# Fitting an antibody to a site of mixed chemistry

How does one antibody satisfy both oily and charged groups? Our target, a 2'-5' RNA ligase family protein from Anaerolineales, posed that problem by mixing aromatic rings with carboxylates, which are costly to bury without a partner.

The target sequence: MHGIVTVLTEPHYERVAQLWRALKRQFGVGSPRATAVPHFSYHISPEYDLDALKQVLLETAVSTPPFTGKTTGIGIFPGDEPVVYIPVARTPELQALHNNLWPRLQRIAQGSAPESNYYATSNWFPHITLGHSDINADNLGPIITWLNGQSLTWEIQVNNLTLLHDKGDGSPHSPLHRAELQG

The starting antibody Fv: VH: QVQLVQSGAEVKKPGSSVKVSCKASGGTSGSRRLGWVRQAPGQGLEWVGSVNISYGRANYARKFQGRVTITADKSSNIAYMELTSLRFEDTAVYYCARYERRRSEFFPFPPHGYLRVWGQGTTVTVSS VL: QSALTQPPSASGSPGQSVTISCTGTYNDPQNYNYVSWYQQHAGKVPKLMIFEDKLRPSGVPDRFSGSKSGNTASLTVSGLQAEDEADYYCSSSSRWNSNTVFGGGTKLTVL

Structure prediction before any mutation:
């Protein structure tokens, strides 16, 4: 599975990594793994036409200046297996970037992944994942209480579009290509 | 591997109640939700309800609301389905089955569940 | 009553392909609703054949394939064999509470 993402910059990259380590140490939440890359996603697909993808990312990067994004605290995707995350606000700049990017990425995506519909314009909830899979009825409440004491409302830099690859075998996510926003 | 073992066959009179058990054993990964599905003789599969063993929260098909109670014992990994005010048309095989879901770090929402592992079934016969 | 409609029967000769349809109103059009397919031989426990519209569990032959377009899902059995004679049910579940519906079932006969 591949994702088109923004990788967080410092200091927020390290801050998310610290939160992952603390969640593992204190609550046994080992997902995402400590070798994961802190990010939020615009699109996913099993594969892409890689040459076309690099061109789409280049064209977008040269027409989009870096901008400030905002995180808004704590979110939960509810259910039997909840996901805990930091929401990223859909500011006008971020929404415009996604509106431009998503249709072009969808045309060059290869393979079938119904999950890509979660990233379509009407469904998109940009987020930075803090935990999944290892969150359950016993630890959800304590996790949220602990996170409520953390500073999770940030101004973040949106300065890159990065292709990440998850091989699905437990290996680290691999950045295959990165385009810097230049404007 | 996950295994689901159900309680034995029951013969009941109309107007009485029946309580069927389902014990989950084996692997601990995946969903802790169990579904109950029944099949009357010569008929199709019919969803009765489900329960999350960890939370004890149950959901019921509209047809059975008011007559069915689904519960779970977290410590023993046993789910129970109790059907009251039994009628002749409640004669069926009652299956428990475990919901499973695929995991991914890229999905913003948990994927939909599907029933991979099924119990052997419990025959409930309602006769006078 | 099922919210998923299947033909009550289907048939084919050995070596042919048979397609079983499943048409319905899924529980939540804002959330993508996957379709699963179950095979049941007479007197046996149902067996999962297809999940998430088109994925096969380990041990299911690749002659079983699934697809979905709009509100219609399809199970195709290619290279039909005698052991494929069974009842086939489609199903869909809500992602949030696992509320589940089954189709009425299709009896597949191998001629």
């Amino acid at each position: 599975m591949h994702g088109i993402v923004t990788v967080l910059t410092e200091p927020h990259y390290e801050r998310v990594a610290q939160l992952w380590r603390a969640l593992k140490r204190q609550f046994g939440v080992g997902s995402p793994r400590a070798t994961a890359v802190p990010h939020f996603s615009y699109h996913i697909s099993p594969e892409y036409d890689l040459d076309a993808l690099k061109q789409v990312l280049l064209e977008t990067a040269v027409s989009t200046p870096p901008f400030t994004g905002k995180t808004t605290g704590i979110g939960i995707f509810p259910g039997d297996e909840p996901v805990v995350y930091i929401p990223v606000a859909r500011t006008p700049e971020l929404q415009a970037l996604h509106n431009n990017l998503w249709p072009r990425l969808q045309r060059i995506a290869q393979g079938s992944a119904p999950e890509s519909n979660y990233y379509a314009t009407s469904n998109w909830f940009p987020h930075i994942t803090l935990g999944h899979s290892d969150i359950n009825a016993d630890n959800l409440g304590p996790i949220i209480t602990w996170l409520n004491g953390q500073s999770l409302t940030w101004e973040i830099q949106v300065n890159n579009l990065t292709l990440l690859h998850d091989k699905g075998d437990g290996s680290p996510h691999s950045p295959l290509h990165r385009a810097e926003l230049q404007g | 591997q996950v295994q689901l073992v159900q309680s034995g066959a029951e013969v009941k009179k109309p107007g009485s109640s029946v309580k069927v058990s389902c014990k989950a054993s084996g692997g601990t990964s995946g969903s802790r939700r169990l579904g109950w599905v029944r099949q009357a003789p010569g008929q199709g599969l019919e969803w009765v309800g489900s329960v999350n063993i960890s939370y004890g929260r149950a959901n019921y098909a509209r047809k059975f609301q008011g007559r069915v109670t689904i519960t779970a014992d977290k410590s023993s990994n046993i789910a129970y389905m109790e059907l009251t005010s039994l009628r002749f048309e409640d004669t069926a095989v009652y299956y428990c089955a475990r919901y499973e879901r695929r995991r991914s770090e890229f999905f913003p929402f948990p994927p939909h569940g599907y029933l991979r592992v099924w119990g052997q079934g419990t025959t409930v016969t309602v006769s006078s | 009553q099922s919210a998923l409609t299947q033909p009550p029967s289907a048939s084919g000769s050995p070596g042919q392909s048979v397609t079983i349809s499943c048409t319905g109103t899924y529980n939540d059009p804002q959330n993508y609703n996957y379709v699963s397919w179950y095979q049941q031989h007479a007197g046996k426990v149902p067996k999962l054949m297809i999940f998430e519209d088109k994925l096969r569990p380990s041990g299911v032959p690749d002659r079983f394939s699934g697809s979905k377009s709009g509100n219609t899902a399809s199970l195709t059995v290619s290279g039909l064999q005698a052991e494929d004679e069974a009842d086939y049910y489609c199903s869909s579940s809500s992602r949030w509470n696992s509320n589940t519906v089954f189709g009425g079932g299709t009896k597949l006969t191998v001629l």

All structures and outcomes were computed, and none was confirmed by experiment. Numbering runs sequentially along each chain. Antibody residues are marked heavy or light, and unmarked ones belong to the target. Each round was compared with the parent, the best design up to then.

## 1. Heavy 54, 101 and 104, light 32

We began with heavy serine 54 to lysine, arginine 101 to leucine and serine 104 to threonine, plus light tyrosine 32 to phenylalanine. The predicted outcome was a decline in binding. In the parent, heavy Arg101 lay against Glu81 and light Tyr32 against Pro114. The variant could not be placed reliably, leaving the cause unclear.

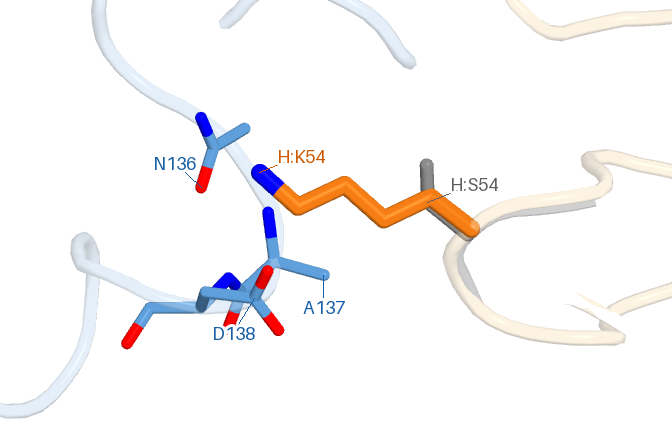
Heavy serine 54 to lysine, overlaid on the parent's pose near Asn136, Ala137 and Asp138, with old side chain gray, new orange and target blue. Only one of the repeated predictions is pictured each time, with dashes for its possible hydrogen bonds; the description keeps to bonds found in a majority of the models.

## 2. Heavy 103, light 34

Heavy arginine 103 to serine with light tyrosine 34 to glutamine had essentially no predicted effect. Contact with Ser133 and Pro114 faded, and the light tyrosine's hydrogen bond to Glu115 disappeared. Apparently this parent could spare them.

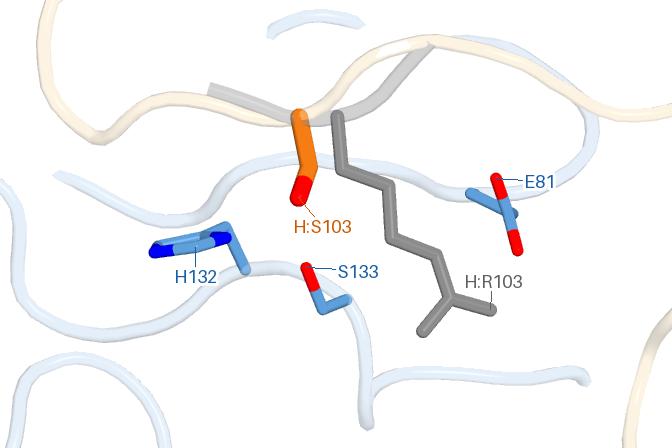
Heavy arginine 103 to serine, beside Glu81, His132 and Ser133.

## 3. Heavy 103, light 32

Relative to the parent, heavy arginine 103 to threonine with light tyrosine 32 to leucine left the modelled association about the same. The threonine only grazed Ser133, while the leucine kept Pro114 and reached Tyr118, suggesting that a nonaromatic side chain could cover that patch.

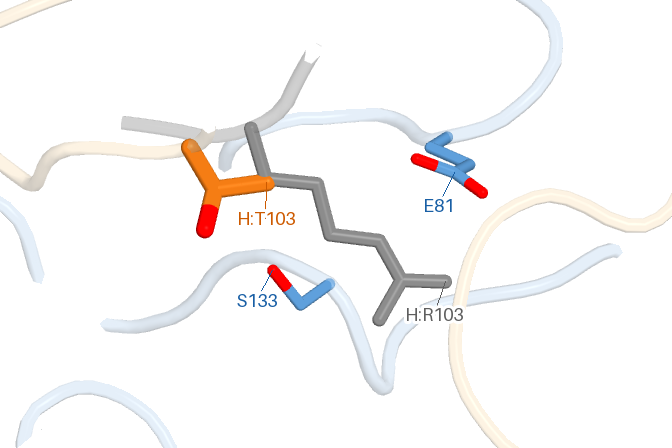
Heavy arginine 103 to threonine, beside Glu81 and Ser133.

## 4. Heavy 107 and 109

Next came heavy phenylalanine 107 to isoleucine and phenylalanine 109 to isoleucine, with no real change in predicted binding. The first lost Ile44 but kept Glu115; the second lost Phe125 but kept Phe77 and Tyr118. Hydrophobic bulk seemed sufficient here, even without rings.

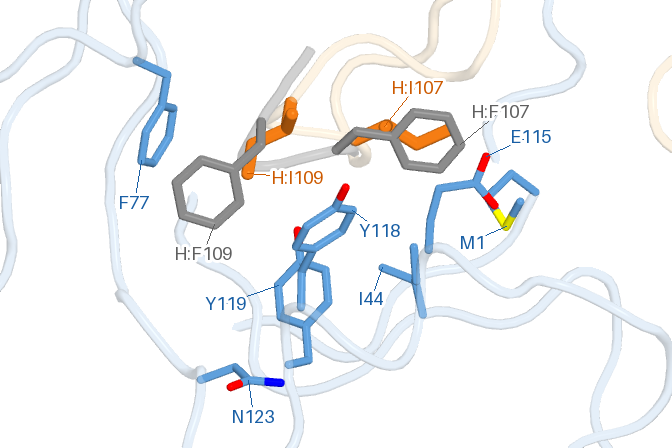
Heavy phenylalanines 107 and 109 to isoleucine, among Ile44, Phe77, Glu115 and Tyr118.

## 5. Heavy 30 and 106

For heavy glycine 30 to phenylalanine with phenylalanine 106 to methionine, the computed effect was neutral. The new ring found no lasting partner. The methionine gave up Met1, Ile44 and His173, gained Leu164 and preserved the backbone hydrogen bond to Tyr119, perhaps an even trade.

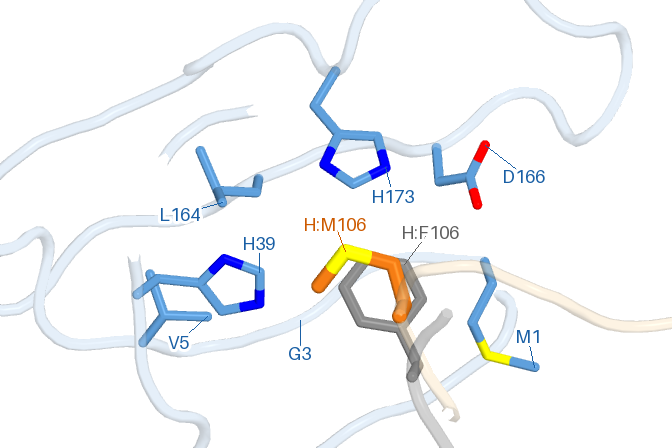
Heavy phenylalanine 106 to methionine, among Met1, Gly3, Leu164, Asp166 and His173.

## 6. Heavy 55 and 107

Heavy tyrosine 55 to tryptophan with phenylalanine 107 to methionine strengthened the predicted association, and both were carried forward.

The tyrosine, in CDR-H2, had touched Ala137 and hydrogen-bonded to its backbone. The tryptophan spread across Asp80, Pro82, Asn136, Ala137 and Leu140, bonding to the Asp80 backbone instead. An indole offers a broad face and a hydrogen-bond donor, which plausibly suited this partly polar surface. Meanwhile the methionine exchanged Ile44 for Tyr118, and heavy Arg57 gained a salt bridge to Asp80. Neither mutation was tested alone.

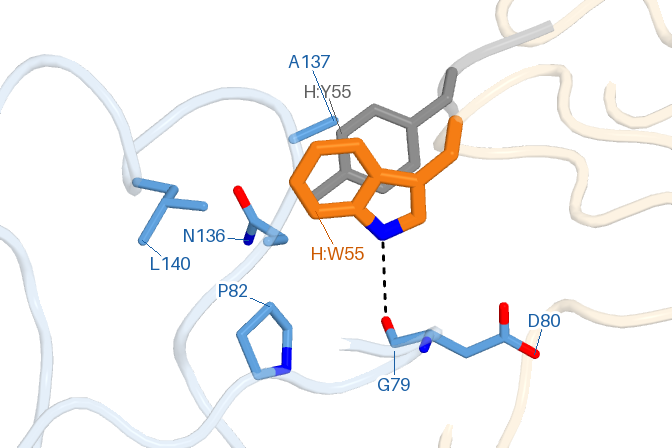
Heavy tyrosine 55 to tryptophan, among Asp80, Pro82, Asn136, Ala137 and Leu140.

## 7. Heavy 55, 57, 109 and 110

The heavy chain then took tryptophan 55 to lysine, arginine 57 to tyrosine, phenylalanine 109 to leucine and proline 110 to lysine. Predicted binding declined sharply, and no dependable pose emerged. Removing both the indole and a salt bridge around Asp80 may have contributed, though the heavy CDR-H3 mutations were also suspects.

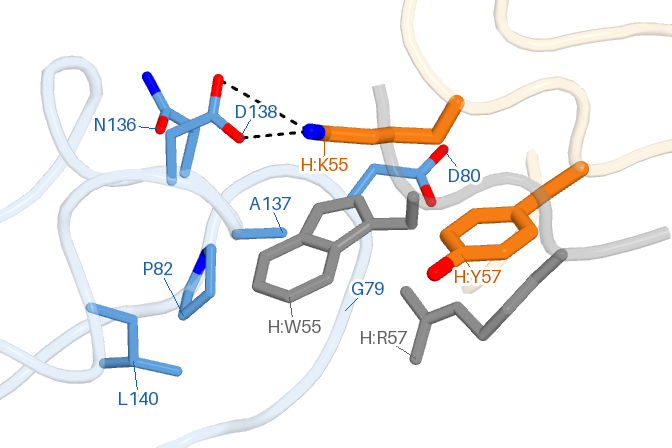
Heavy tryptophan 55 to lysine and arginine 57 to tyrosine, near Gly79, Asp80, Pro82 and Leu140.

## 8. Heavy 103 and 111

The predicted effect of heavy arginine 103 to lysine with proline 111 to isoleucine was negligible. Neither original residue held the target steadily. The lysine reached Ser133 and the isoleucine gained no firm contact, while heavy Pro108 slipped off Tyr118.

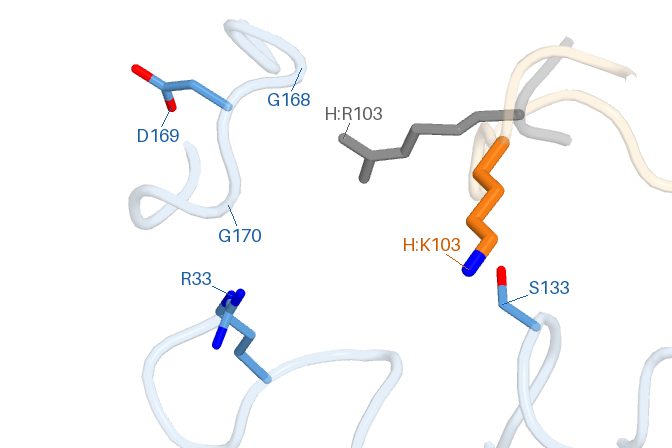
Heavy arginine 103 to lysine, near Ser133 and Asp169.

## 9. Heavy 106, light 33

Heavy phenylalanine 106 to tyrosine with light asparagine 33 to aspartate strengthened the modelled association, giving a new parent.

The ring stayed against Met1, Ile44 and His173 and now formed hydrogen bonds to His173 and the Met1 backbone, while the bond to Tyr119 was lost. A hydroxyl plausibly suited these polar groups. But the pose also shifted: heavy Met107 reached Pro114, and heavy Phe109 made a backbone hydrogen bond to Tyr118. The aspartate merely brushed Pro114, yet could have influenced that shift.

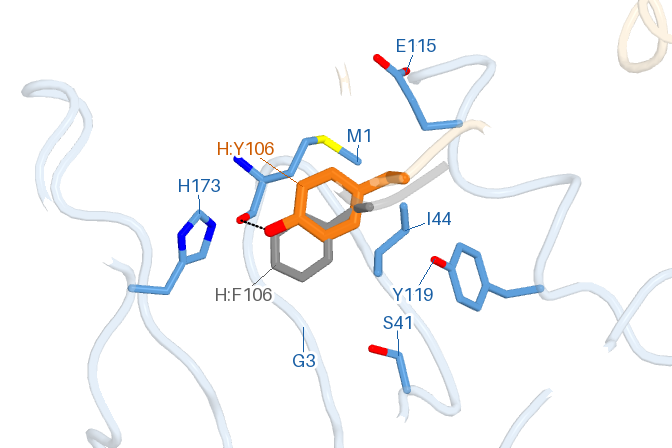
Heavy phenylalanine 106 to tyrosine, among Met1, Ile44, Glu115 and His173.

## 10. Heavy 105, light 34

With heavy glutamate 105 to proline and light tyrosine 34 to asparagine, the predicted outcome was a steep decline. The proline left His132 for Ala34, Thr35 and His173, and neighboring heavy Tyr106 lost its bond to Met1, perhaps because proline constrained the loop. The shorter asparagine lost the tyrosine's hold on Pro114 and Glu115.

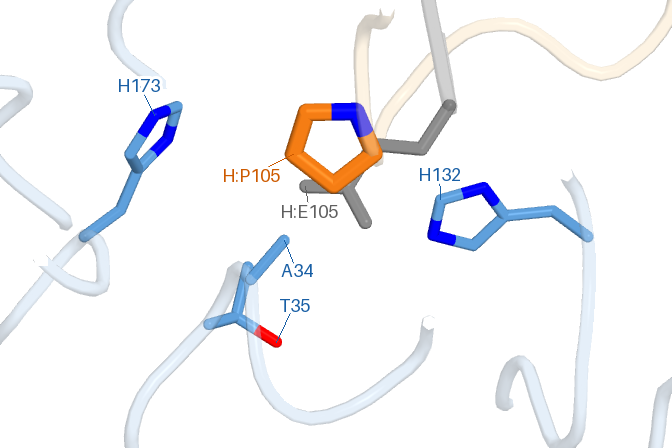
Heavy glutamate 105 to proline, among Ala34, Thr35, His132 and His173.

## 11. Heavy 106, light 33, 34 and 95

Heavy tyrosine 106 to lysine, with light aspartate 33 to tyrosine, tyrosine 34 to lysine and arginine 95 to lysine, was predicted to be strongly unfavorable. Heavy Lys106 only skimmed Ile44 and His173, losing the tyrosine's hydrogen bonds. Light Lys34 formed a salt bridge with Glu115 and light Tyr33 bonded to Tyr118, apparently too little compensation.

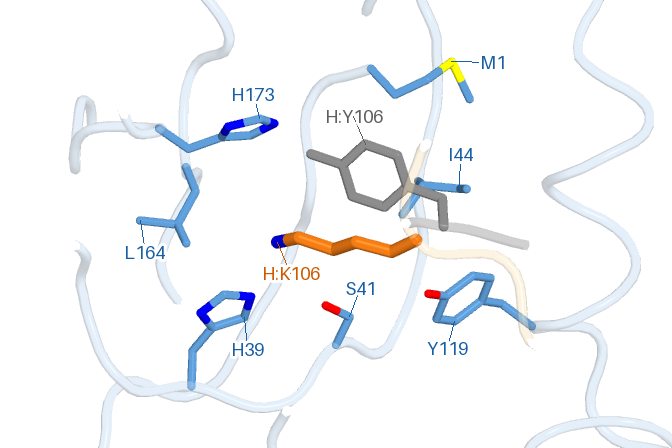
Heavy tyrosine 106 to lysine, among Met1, Ile44 and His173.

## 12. Heavy 32, 33 and 109, light 34

Heavy arginine 32 to phenylalanine, arginine 33 to lysine and phenylalanine 109 to tyrosine, with light tyrosine 34 to tryptophan, greatly weakened the predicted association. Heavy position 32 remained uninvolved, but heavy Lys33 lost the Asp80 salt bridge, heavy Tyr109 left Phe77, and light Trp34 lost Glu115. Any of these losses might have mattered.

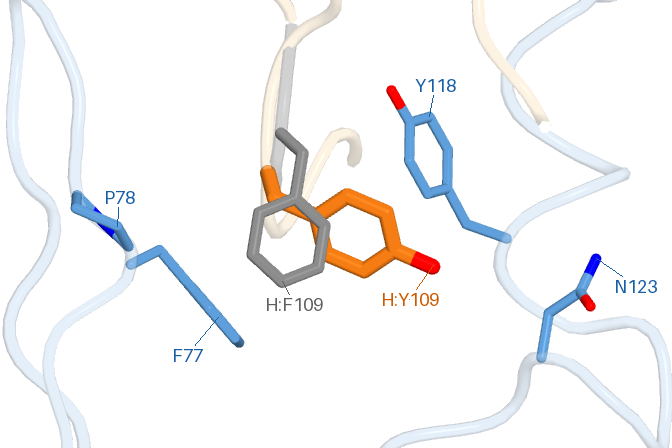
Heavy phenylalanine 109 to tyrosine, near Phe77, Pro78 and Tyr118.

## 13. Heavy 57, 103, 104 and 105

The heavy chain received arginine 57 to threonine, arginine 103 to lysine, serine 104 to asparagine and glutamate 105 to isoleucine. Predicted binding improved, and this became the parent.

The asparagine hydrogen-bonded to Glu115, which serine had scarcely reached. The isoleucine kept His132 and added Ala34, plausibly a better match than a carboxylate. Both arginines' salt bridges, to Asp80 and Glu81, were lost, so those were evidently dispensable in this combination.

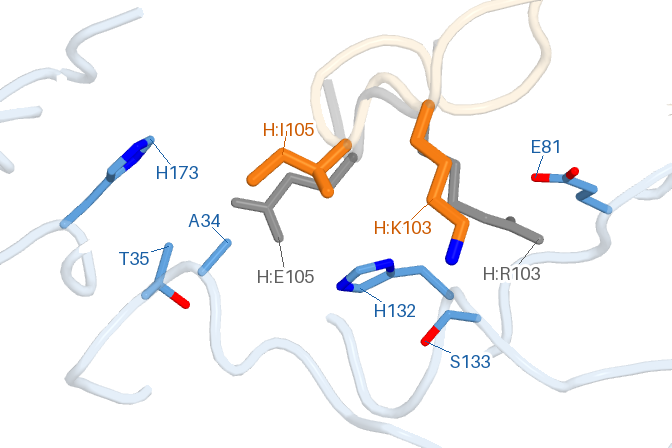
Heavy glutamate 105 to isoleucine and arginine 103 to lysine, near Ala34, Glu81, His132 and Ser133.

## 14. Heavy 101, light 98

Heavy arginine 101 to tyrosine with light serine 98 to phenylalanine had a strongly unfavorable computed effect. Neither position had engaged the target steadily; now the tyrosine bonded to Glu81 and the phenylalanine met Asp80. However, the pose moved, heavy Asn104 and Tyr106 lost their bonds to Glu115 and Met1, and light Glu52 approached the like-charged Glu115. The added bulk may have displaced better contacts.

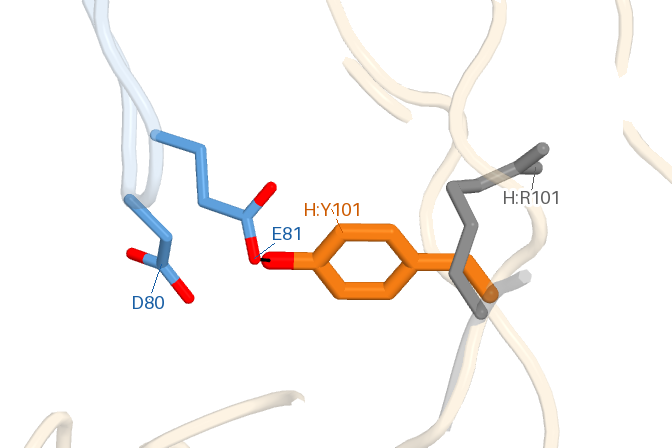
Heavy arginine 101 to tyrosine, beside Asp80 and Glu81.

## 15. Heavy 30 and 111

Heavy glycine 30 to serine with proline 111 to isoleucine markedly weakened the modelled association. Both new residues made only glancing contacts, yet heavy Met107 lost Pro114, and heavy Phe109 lost Phe77 and its bond to Tyr118. Loop geometry may have changed, but the same isoleucine was tolerated in round 8, so the cause remained uncertain.

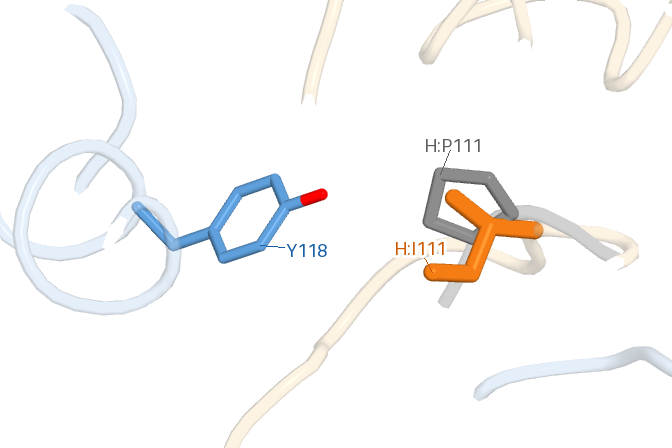
Heavy proline 111 to isoleucine, beside Tyr118.

## What the target wanted

The best design came from round 13 and included the mutations of rounds 6 and 9. Its predicted binding was far better than the start's, with moderate confidence in the interface.

Its sequence: VH: QVQLVQSGAEVKKPGSSVKVSCKASGGTSGSRRLGWVRQAPGQGLEWVGSVNISWGTANYARKFQGRVTITADKSSNIAYMELTSLRFEDTAVYYCARYERRKNIYMPFPPHGYLRVWGQGTTVTVSS VL: QSALTQPPSASGSPGQSVTISCTGTYNDPQNYDYVSWYQQHAGKVPKLMIFEDKLRPSGVPDRFSGSKSGNTASLTVSGLQAEDEADYYCSSSSRWNSNTVFGGGTKLTVL

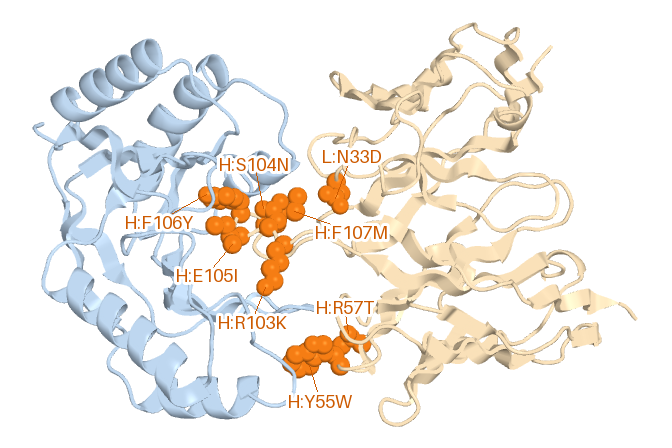
The final complex, with target pale blue, antibody pale orange and side chains that differ from the start as orange spheres.

The predictions favored a largely hydrophobic heavy CDR-H3 with well-placed polar groups: asparagine at 104 for Glu115, isoleucine at 105 for Ala34 and His132, tyrosine at 106 for Met1 and His173, and nonpolar residues at 107 to 109 across Pro114, Tyr118 and Phe77. Around Asp80, they favored a broad indole at heavy 55, supported by heavy Arg33 and Asn52. Light Tyr34 and Arg95 held the helix from Pro114 to Tyr118, although that tyrosine had been replaceable early on.

Since mutations came in groups, the warnings were tentative. The predictions argued against lysine at heavy 55 or 106, proline at heavy 105, and paired new rings at heavy 101 and light 98. Above all, they favored preserving the fit of heavy CDR-H3 over adding salt bridges to the target's acids.